Designing a minibinder against Janthinobacterium CotH

A tryptophan in a loop of the target, the CotH protein of Janthinobacterium, meets side chains from three helices of our starting binder, a 70-residue miniprotein.

Target sequence: MRVNGKVAMQNGLRSPWVDVPYEPTLYHFLGPFDVYDREHTVGVELGTWNMNDPVQRAALIRRDITSQYKELSYRHRHALVAVLAQALQDPDYDFQAILEHDPESTYALPALWDDMDDPRAFFADIYRLAQQDWRDDLARAAAEERAGR

Starting binder: MRRRRRRLLRLLFEAAVAERGEDPDAFYAAYQAGRPDVDLQFLIESLAQHYSDEELEEIIRQLRERRRRR

Predicted structure:
């Protein structure tokens, strides 16, 4: 059954920890910022960051996204980045919806993240920094994909 | 708010940790403290985008079955 009406991307990978197909979504980038049941620790600390400031935004993305994700192999990270690349190439993609509270969602993002000035710029920054910080790993995954199709 | 769905995601977290032979309570405390194991909670929340409550229950059942065979 499709949960959101989309056909899952076929990458041949299994999810870490849970043996099901790896079907990355943009929500996977937001996990470090979920404050559910940790509001007084993570939530307080994240509340000190201004995500409308590009310098602070980039620093947080490097701290919590591109320097982390130890459980994702370089091939998983390549698949995750591909989902983001596809969304960014769609001028109609609604990045605001990813940041908004959804009654069906379990995510609880920090205060004001649903009122960010430019949600697309936030996700574009994630893409840019992932291309920089994971450069060799992403290039390796892409080369393997072409060779082993 | 979906109280049942939150409960299922917590159970999935616990089952996945236990299936690896790790301590679910210790892993959850680390999540609450803002300490490393962020991939697991976030993987589970990303997985939830694709699955109904009933499908999550089946995934949990399968993880528990694998745990028993260890």
């Amino acid at each position: 059954m499709r949960v959101n009406g989309k056909v899952a991307m076929q990458n041949g990978l299994r999810s870490p920890w849970v043996d099901v197909p790896y079907e990355p979504t943009l929500y996977h980038f937001l996990g470090p910022f979920d404050v559910y049941d940790r509001e007084h620790t993570v939530g307080v600390e994240l509340g000190t960051w201004n995500m409308n400031d590009p310098v602070q935004r980039a620093a947080l993305i490097r701290r919590d996204i591109t320097s982390q994700y130890k459980e994702l192999s370089y091939r998983h990270r390549h698949a995750l980045v591909a989902v983001l690349a596809q969304a960014l190439q769609d001028p109609d993609y609604d990045f605001q919806a990813i940041l908004e509270h959804d009654p069906e969602s379990t995510y609880a993002l920090p205060a004001l993240w649903d009122d960010m000035d430019d949600p697309r710029a936030f996700f574009a920054d994630i893409y840019r920094l992932a291309q920089q910080d994971w450069r060799d790993d992403l290039a390796r995954a892409a080369a393997e994909e072409r060779a082993g199709r | 708010m979906r109280r049942r769905r939150r409960r299922l995601l917590r159970l999935l977290f616990e089952a996945a940790v236990a299936e690896r032979g790790e301590d679910p309570d210790a892993f959850y405390a680390a999540y609450q403290a803002g300490r490393p194991d962020v991939d697991l909670q976030f993987l589970i929340e990303s997985l939830a985008q694709h699955y109904s409550d009933e499908e999550l229950e089946e995934i949990i059942r399968q993880l528990r079955e694998r745990r028993r065979r260890r």

All structures and changes in binding here are computed, not measured. Each design is made from the best one so far, called the parent, and every replacement is in the binder.

1. Binder R5 grazes target T106, while E45 rests on target Y107 near the like-charged D34. With R5D and E45P, would you expect a stronger or weaker binder? Result: Weaker, by prediction. D5 has no lasting contact and P45 only brushes target G31. Proline lacks a backbone amide hydrogen and may disturb helix 3.

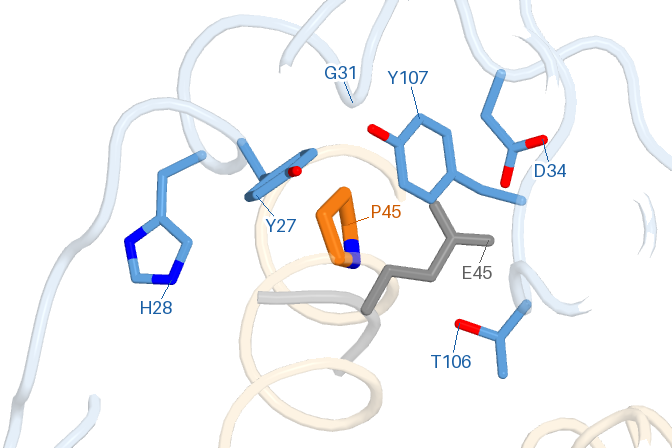
E45P near target G31, D34 and Y107, with the old side chain gray, the new one orange and target residues blue. Throughout, dashed lines are the polar contacts of just the one model drawn; only those that persist from model to model count as bonds in the text.

2. Binder R20 and F27 lie against target W17, and F42 against target H28. Is binding worse or better with R20I, F27V and F42L? Result: Predicted to be worse. L42 keeps target H28 and adds Y69, but I20 hardly reaches the tryptophan and V27 leaves it. Thinner packing there is a likely cost.

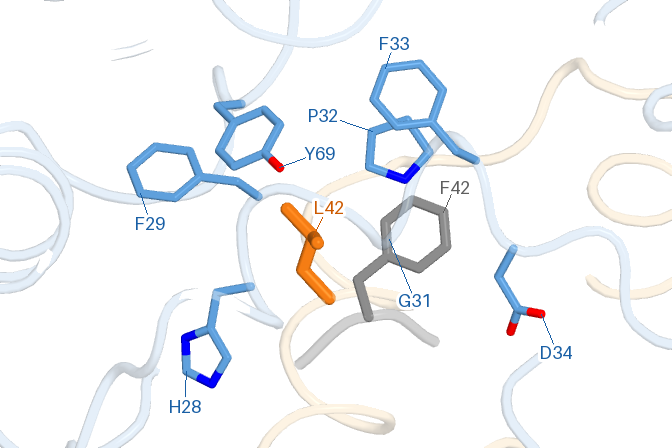
F42L beside target H28 and Y69.

3. Binder R20 and L40 both touch target W17. Which binds more tightly, the parent or a design with R20D and L40I? Result: The parent, by a wide predicted margin. Neither new residue holds the target, the binder shifts, and its H50 loses a hydrogen bond to target E23. Lost tryptophan packing may again matter.

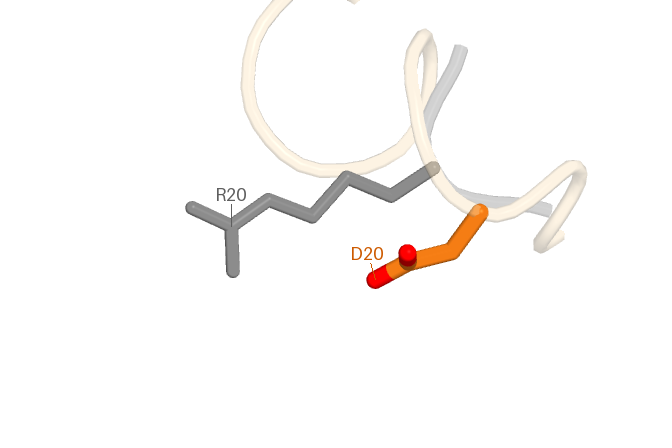
R20D, with the old binder laid onto the new pose.

4. Binder F42 and S46 meet target H28, and L43 meets target W17. Do F42L, L43S and S46H make the binder stickier? Result: Yes, stickier in prediction, and this design becomes the parent. L42 spans target H28, Y69 and L72. S43 hydrogen-bonds to target S15 and the W17 backbone, and H46 to the backbone of target P21 and E23. Satisfying this loop's polar groups probably helps, though no replacement can be credited alone.

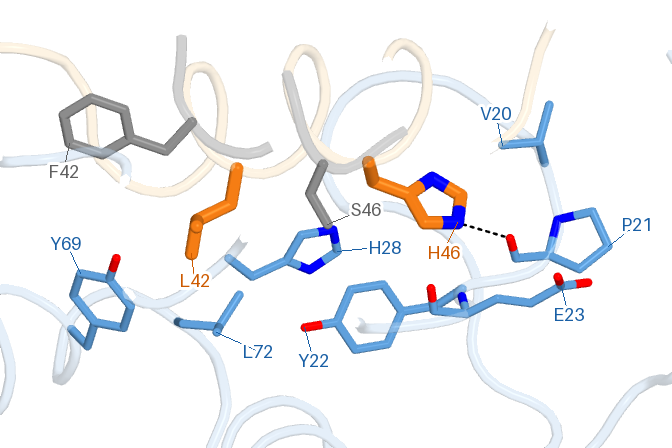
F42L and S46H among target P21, E23, H28, Y69 and L72.

5. Binder V38 touches target Q68, Y69 and E71, and D39 touches target P16 and L72. How would you rate V38P with D39E? Result: Beneficial to predicted binding, so both join the parent. P38 retains target Y69 and E71, and E39 keeps its predecessor's partners. The contacts explain little, but proline may steady the start of helix 3, where no amide hydrogen is needed.

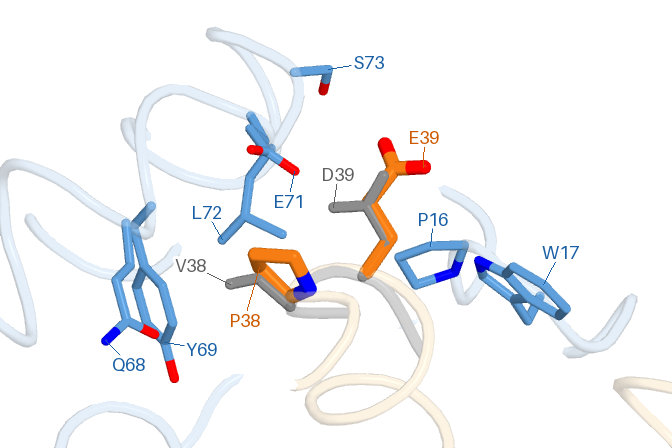
V38P and D39E near target P16, Y69, E71 and L72.

6. Binder E19 has no regular partner, F27 touches target W17, and Q41 hydrogen-bonds to the target's G31 backbone. Would E19L, F27S and Q41P give a stronger or weaker binder? Result: Much weaker, as modelled. L19 merely skims the tryptophan, S27 loses it, and P41 touches the glycine without bonding. Either loss could contribute.

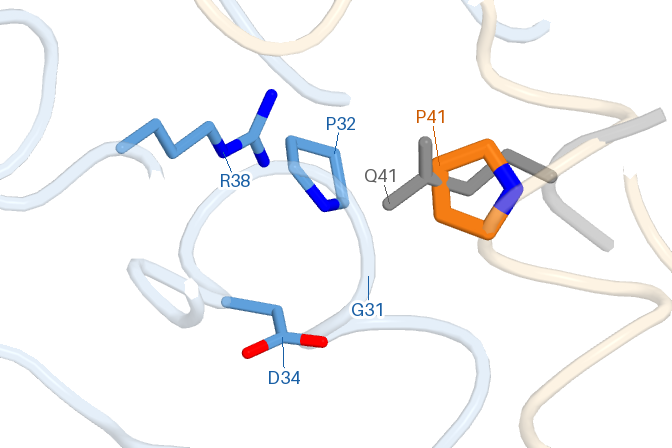
Q41P beside target G31 and P32.

7. Binder Y28 hydrogen-bonds to target D37, while Q41 and E45 contact target G31. Is binding worse or better with Y28W, Q41P and E45P? Result: Far worse in prediction. The binder moves, bringing P41 to target W17 and P45 to target L30, G31, D34 and Y107. This packing apparently cannot repay the hydrogen bonds lost at positions 28 and 41.

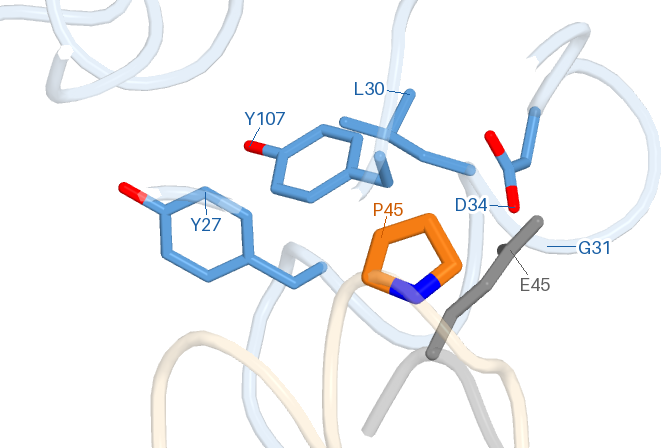
E45P near target L30, G31, D34 and Y107, with the old binder laid onto the new pose.

8. The binder's own D37, in a loop, leans on target W17, and E45 on target G31. Which binds more tightly, the parent or a design with D37N and E45P? Result: The parent is predicted to, by far. N37 scarcely meets the tryptophan, P45 lies on target H28, and binder Y31 and Q41 lose hydrogen bonds to the target backbone. The disturbance seems to spread.

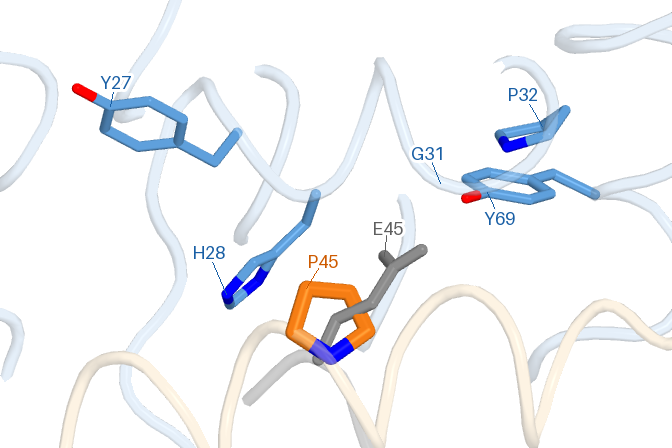
E45P near target H28 and G31.

9. Binder R35, in the same loop, makes no lasting contact, while E45 touches target G31. Do R35E and E45P make the binder stickier? Result: No, less sticky as computed. E35 stays free, P45 meets target Y27 and H28, and binder Q41 again loses its hydrogen bond. The recurring proline is the likelier cause.

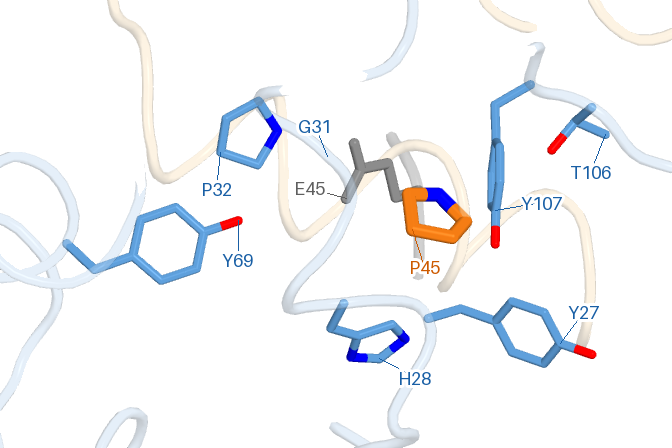
E45P beside target Y27 and H28.

10. Binder L40 touches target W17, L42 nestles among target P16, Y22, H28 and L72, and S43 bonds to target S15 and W17. How would you rate L40M, L42T and S43M? Result: Very harmful to predicted binding. Both methionines reach the tryptophan, but T42 makes only glancing contacts and the serine's hydrogen bonds vanish. Nonpolar bulk seems a poor substitute for them.

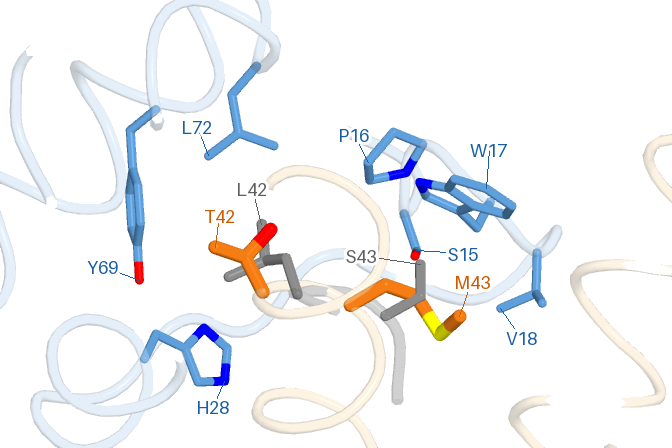
L42T and S43M among target S15, W17, H28 and Y69.

11. Binder R2, Q41 and S43 hydrogen-bond to the target backbone at P103, G31 and W17, respectively. Would R2F, Q41Y and S43I strengthen or weaken binding? Result: They are predicted to weaken it greatly. Both aromatic rings only graze the target, while I43 rests on target S15 and P16. All three positions lose their hydrogen bonds, a plausible reason.

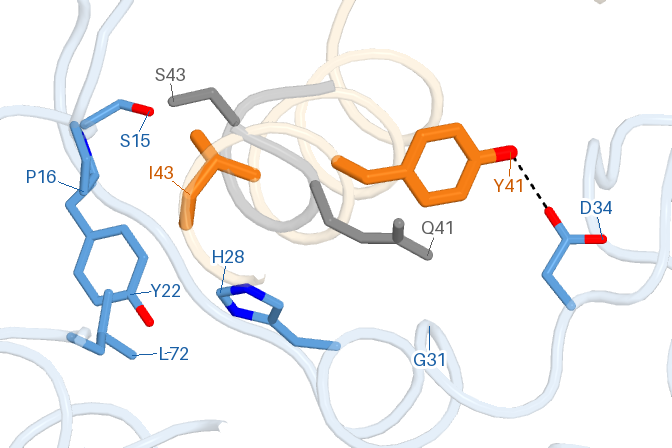
S43I and Q41Y near target S15, P16, G31 and D34.

12. Binder V17 and L40 touch target W17, and Y31 hydrogen-bonds with target Y36 and R38. Is binding worse or better with V17E, Y31Q and L40Y? Result: Predicted to be far worse. The binder cannot be placed reliably, so its new contacts are unknown. Charge and bulk beside the tryptophan may fit badly.

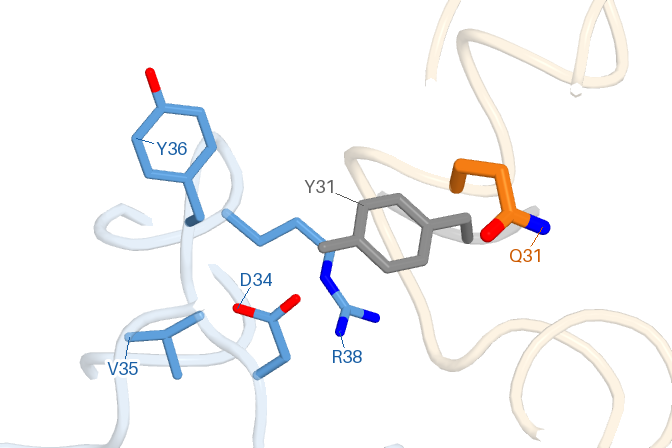
Y31Q with target Y36 and R38.

13. Binder R6 touches target Y36 and bonds to the T106 backbone, E39 touches target P16 and L72, and I59 grazes target V18. Which binds more tightly, the parent or a design with R6L, E39V and I59M? Result: The parent, as modelled. V39 adds target W17 and E71, and M59 stays peripheral. However, L6 cannot make the arginine's bond, and binder S43 loses its bond to target S15, perhaps outweighing the added packing.

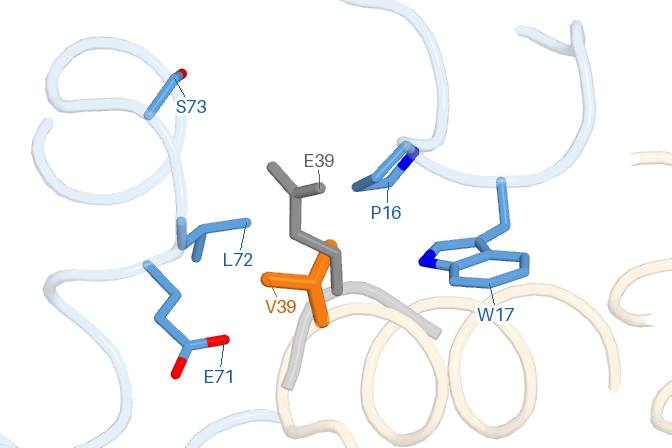
E39V among target P16, W17, E71 and L72.

14. Binder Q41 and E45 both contact target G31. Do Q41P and E45P alone make the binder stickier? Result: No, less sticky by prediction. The binder shifts, P41 loses contact, and P45 meets target T106 and Y107. Helix distortion is a reasonable guess.

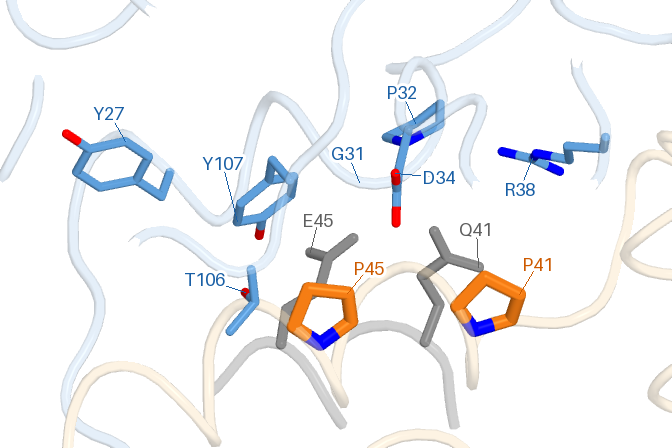
Q41P and E45P near target G31, T106 and Y107.

15. Binder Y28 bonds to target D37, and Q41 to target G31. How would you rate Y28W with Q41P? Result: Very harmful, the prediction says. Both bonds disappear as the binder repositions. Design 7 differs from design 14 only by Y28W and falls further, suggesting that the tyrosine itself matters.

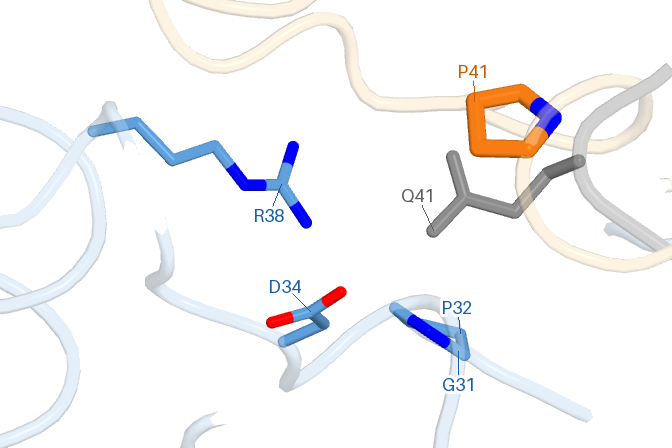
Q41P near target G31, P32 and D34.

16. Binder F27 touches target W17, E39 target P16 and L72, and A48 target T106. Would F27Y, E39Q and A48L give a stronger or weaker binder? Result: Neither; predicted binding is comparable, and the parent stays. All three keep their partners, and Q39 adds a bond to the target's E71 backbone. Losses elsewhere, including binder H50's bond to target E23, may offset it.

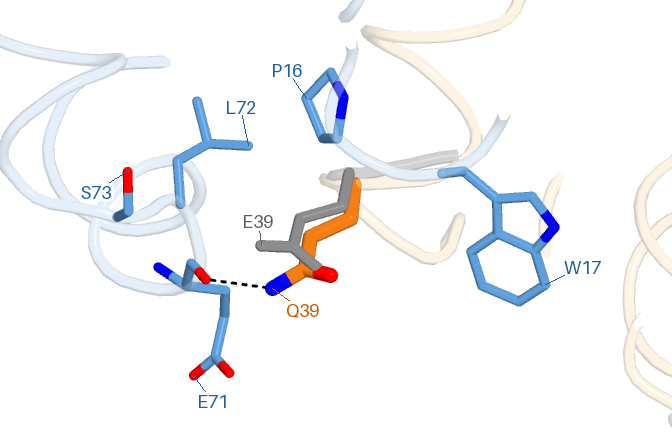
E39Q beside target P16, E71 and L72.

17. Binder V17 touches target W17, while H46 bonds to target S15, P21 and E23. Is binding worse or better with V17W and H46D? Result: Far worse, as computed. No dependable bound arrangement emerges to explain why. Aspartate cannot donate hydrogen bonds as histidine does, and the added tryptophan may crowd the target's own.

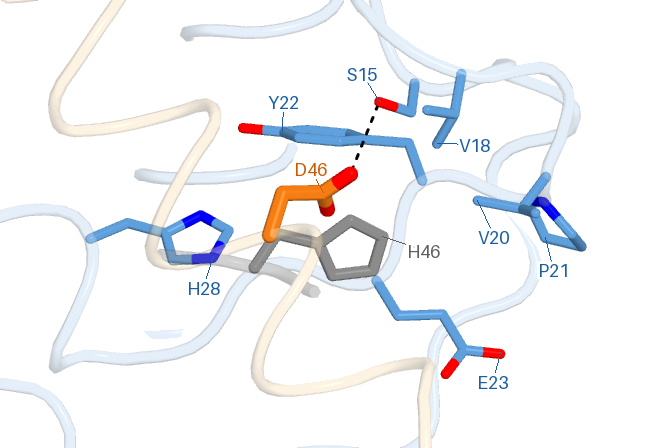
H46D with target S15, P21, E23 and H28.

18. Binder R5 rests on target T106, and L40 on target W17. Which binds more tightly, the parent or a design with R5K and L40G? Result: The parent, with a large predicted lead. K5 preserves its contact, but G40 hardly meets the tryptophan. Glycine removes packing and can loosen a helix, making it the likelier cause.

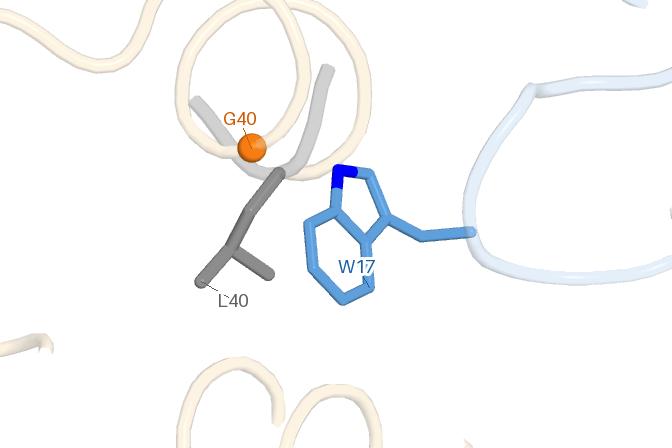
L40G beside target W17.

The best overall is design 5, which carries V38P, D39E, F42L, L43S and S46H. It is predicted to bind far better than the start, with a confidently modelled interface.

Final binder: MRRRRRRLLRLLFEAAVAERGEDPDAFYAAYQAGRPDPELQLSIEHLAQHYSDEELEEIIRQLRERRRRR

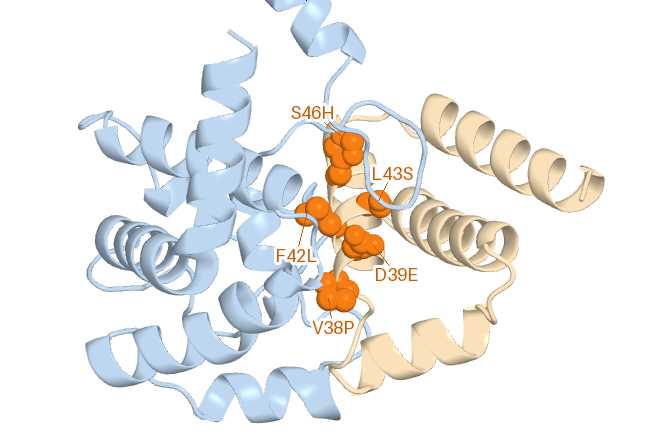
The final complex, with the target pale blue, the binder pale orange and side chains that differ from the start as orange spheres.

What, then, does this target want? The predictions favor surrounding target W17 with binder V17, R20, an aromatic ring at 27 and leucine at 40. Along helix 3 they favor proline at 38, glutamate or glutamine at 39, and leucine at 42 against target H28 and L72, with Q41, S43 and H46 hydrogen-bonding to the target backbone. They also favor keeping binder Y28 and Y31 bonded to target residues 36 to 38, and binder R6 to target T106.

They disfavor proline at 41 or 45, small side chains at 27, nonpolar ones at 43, and every tested substitute for leucine at 40. Because the replacements come in groups, each of these preferences remains an inference.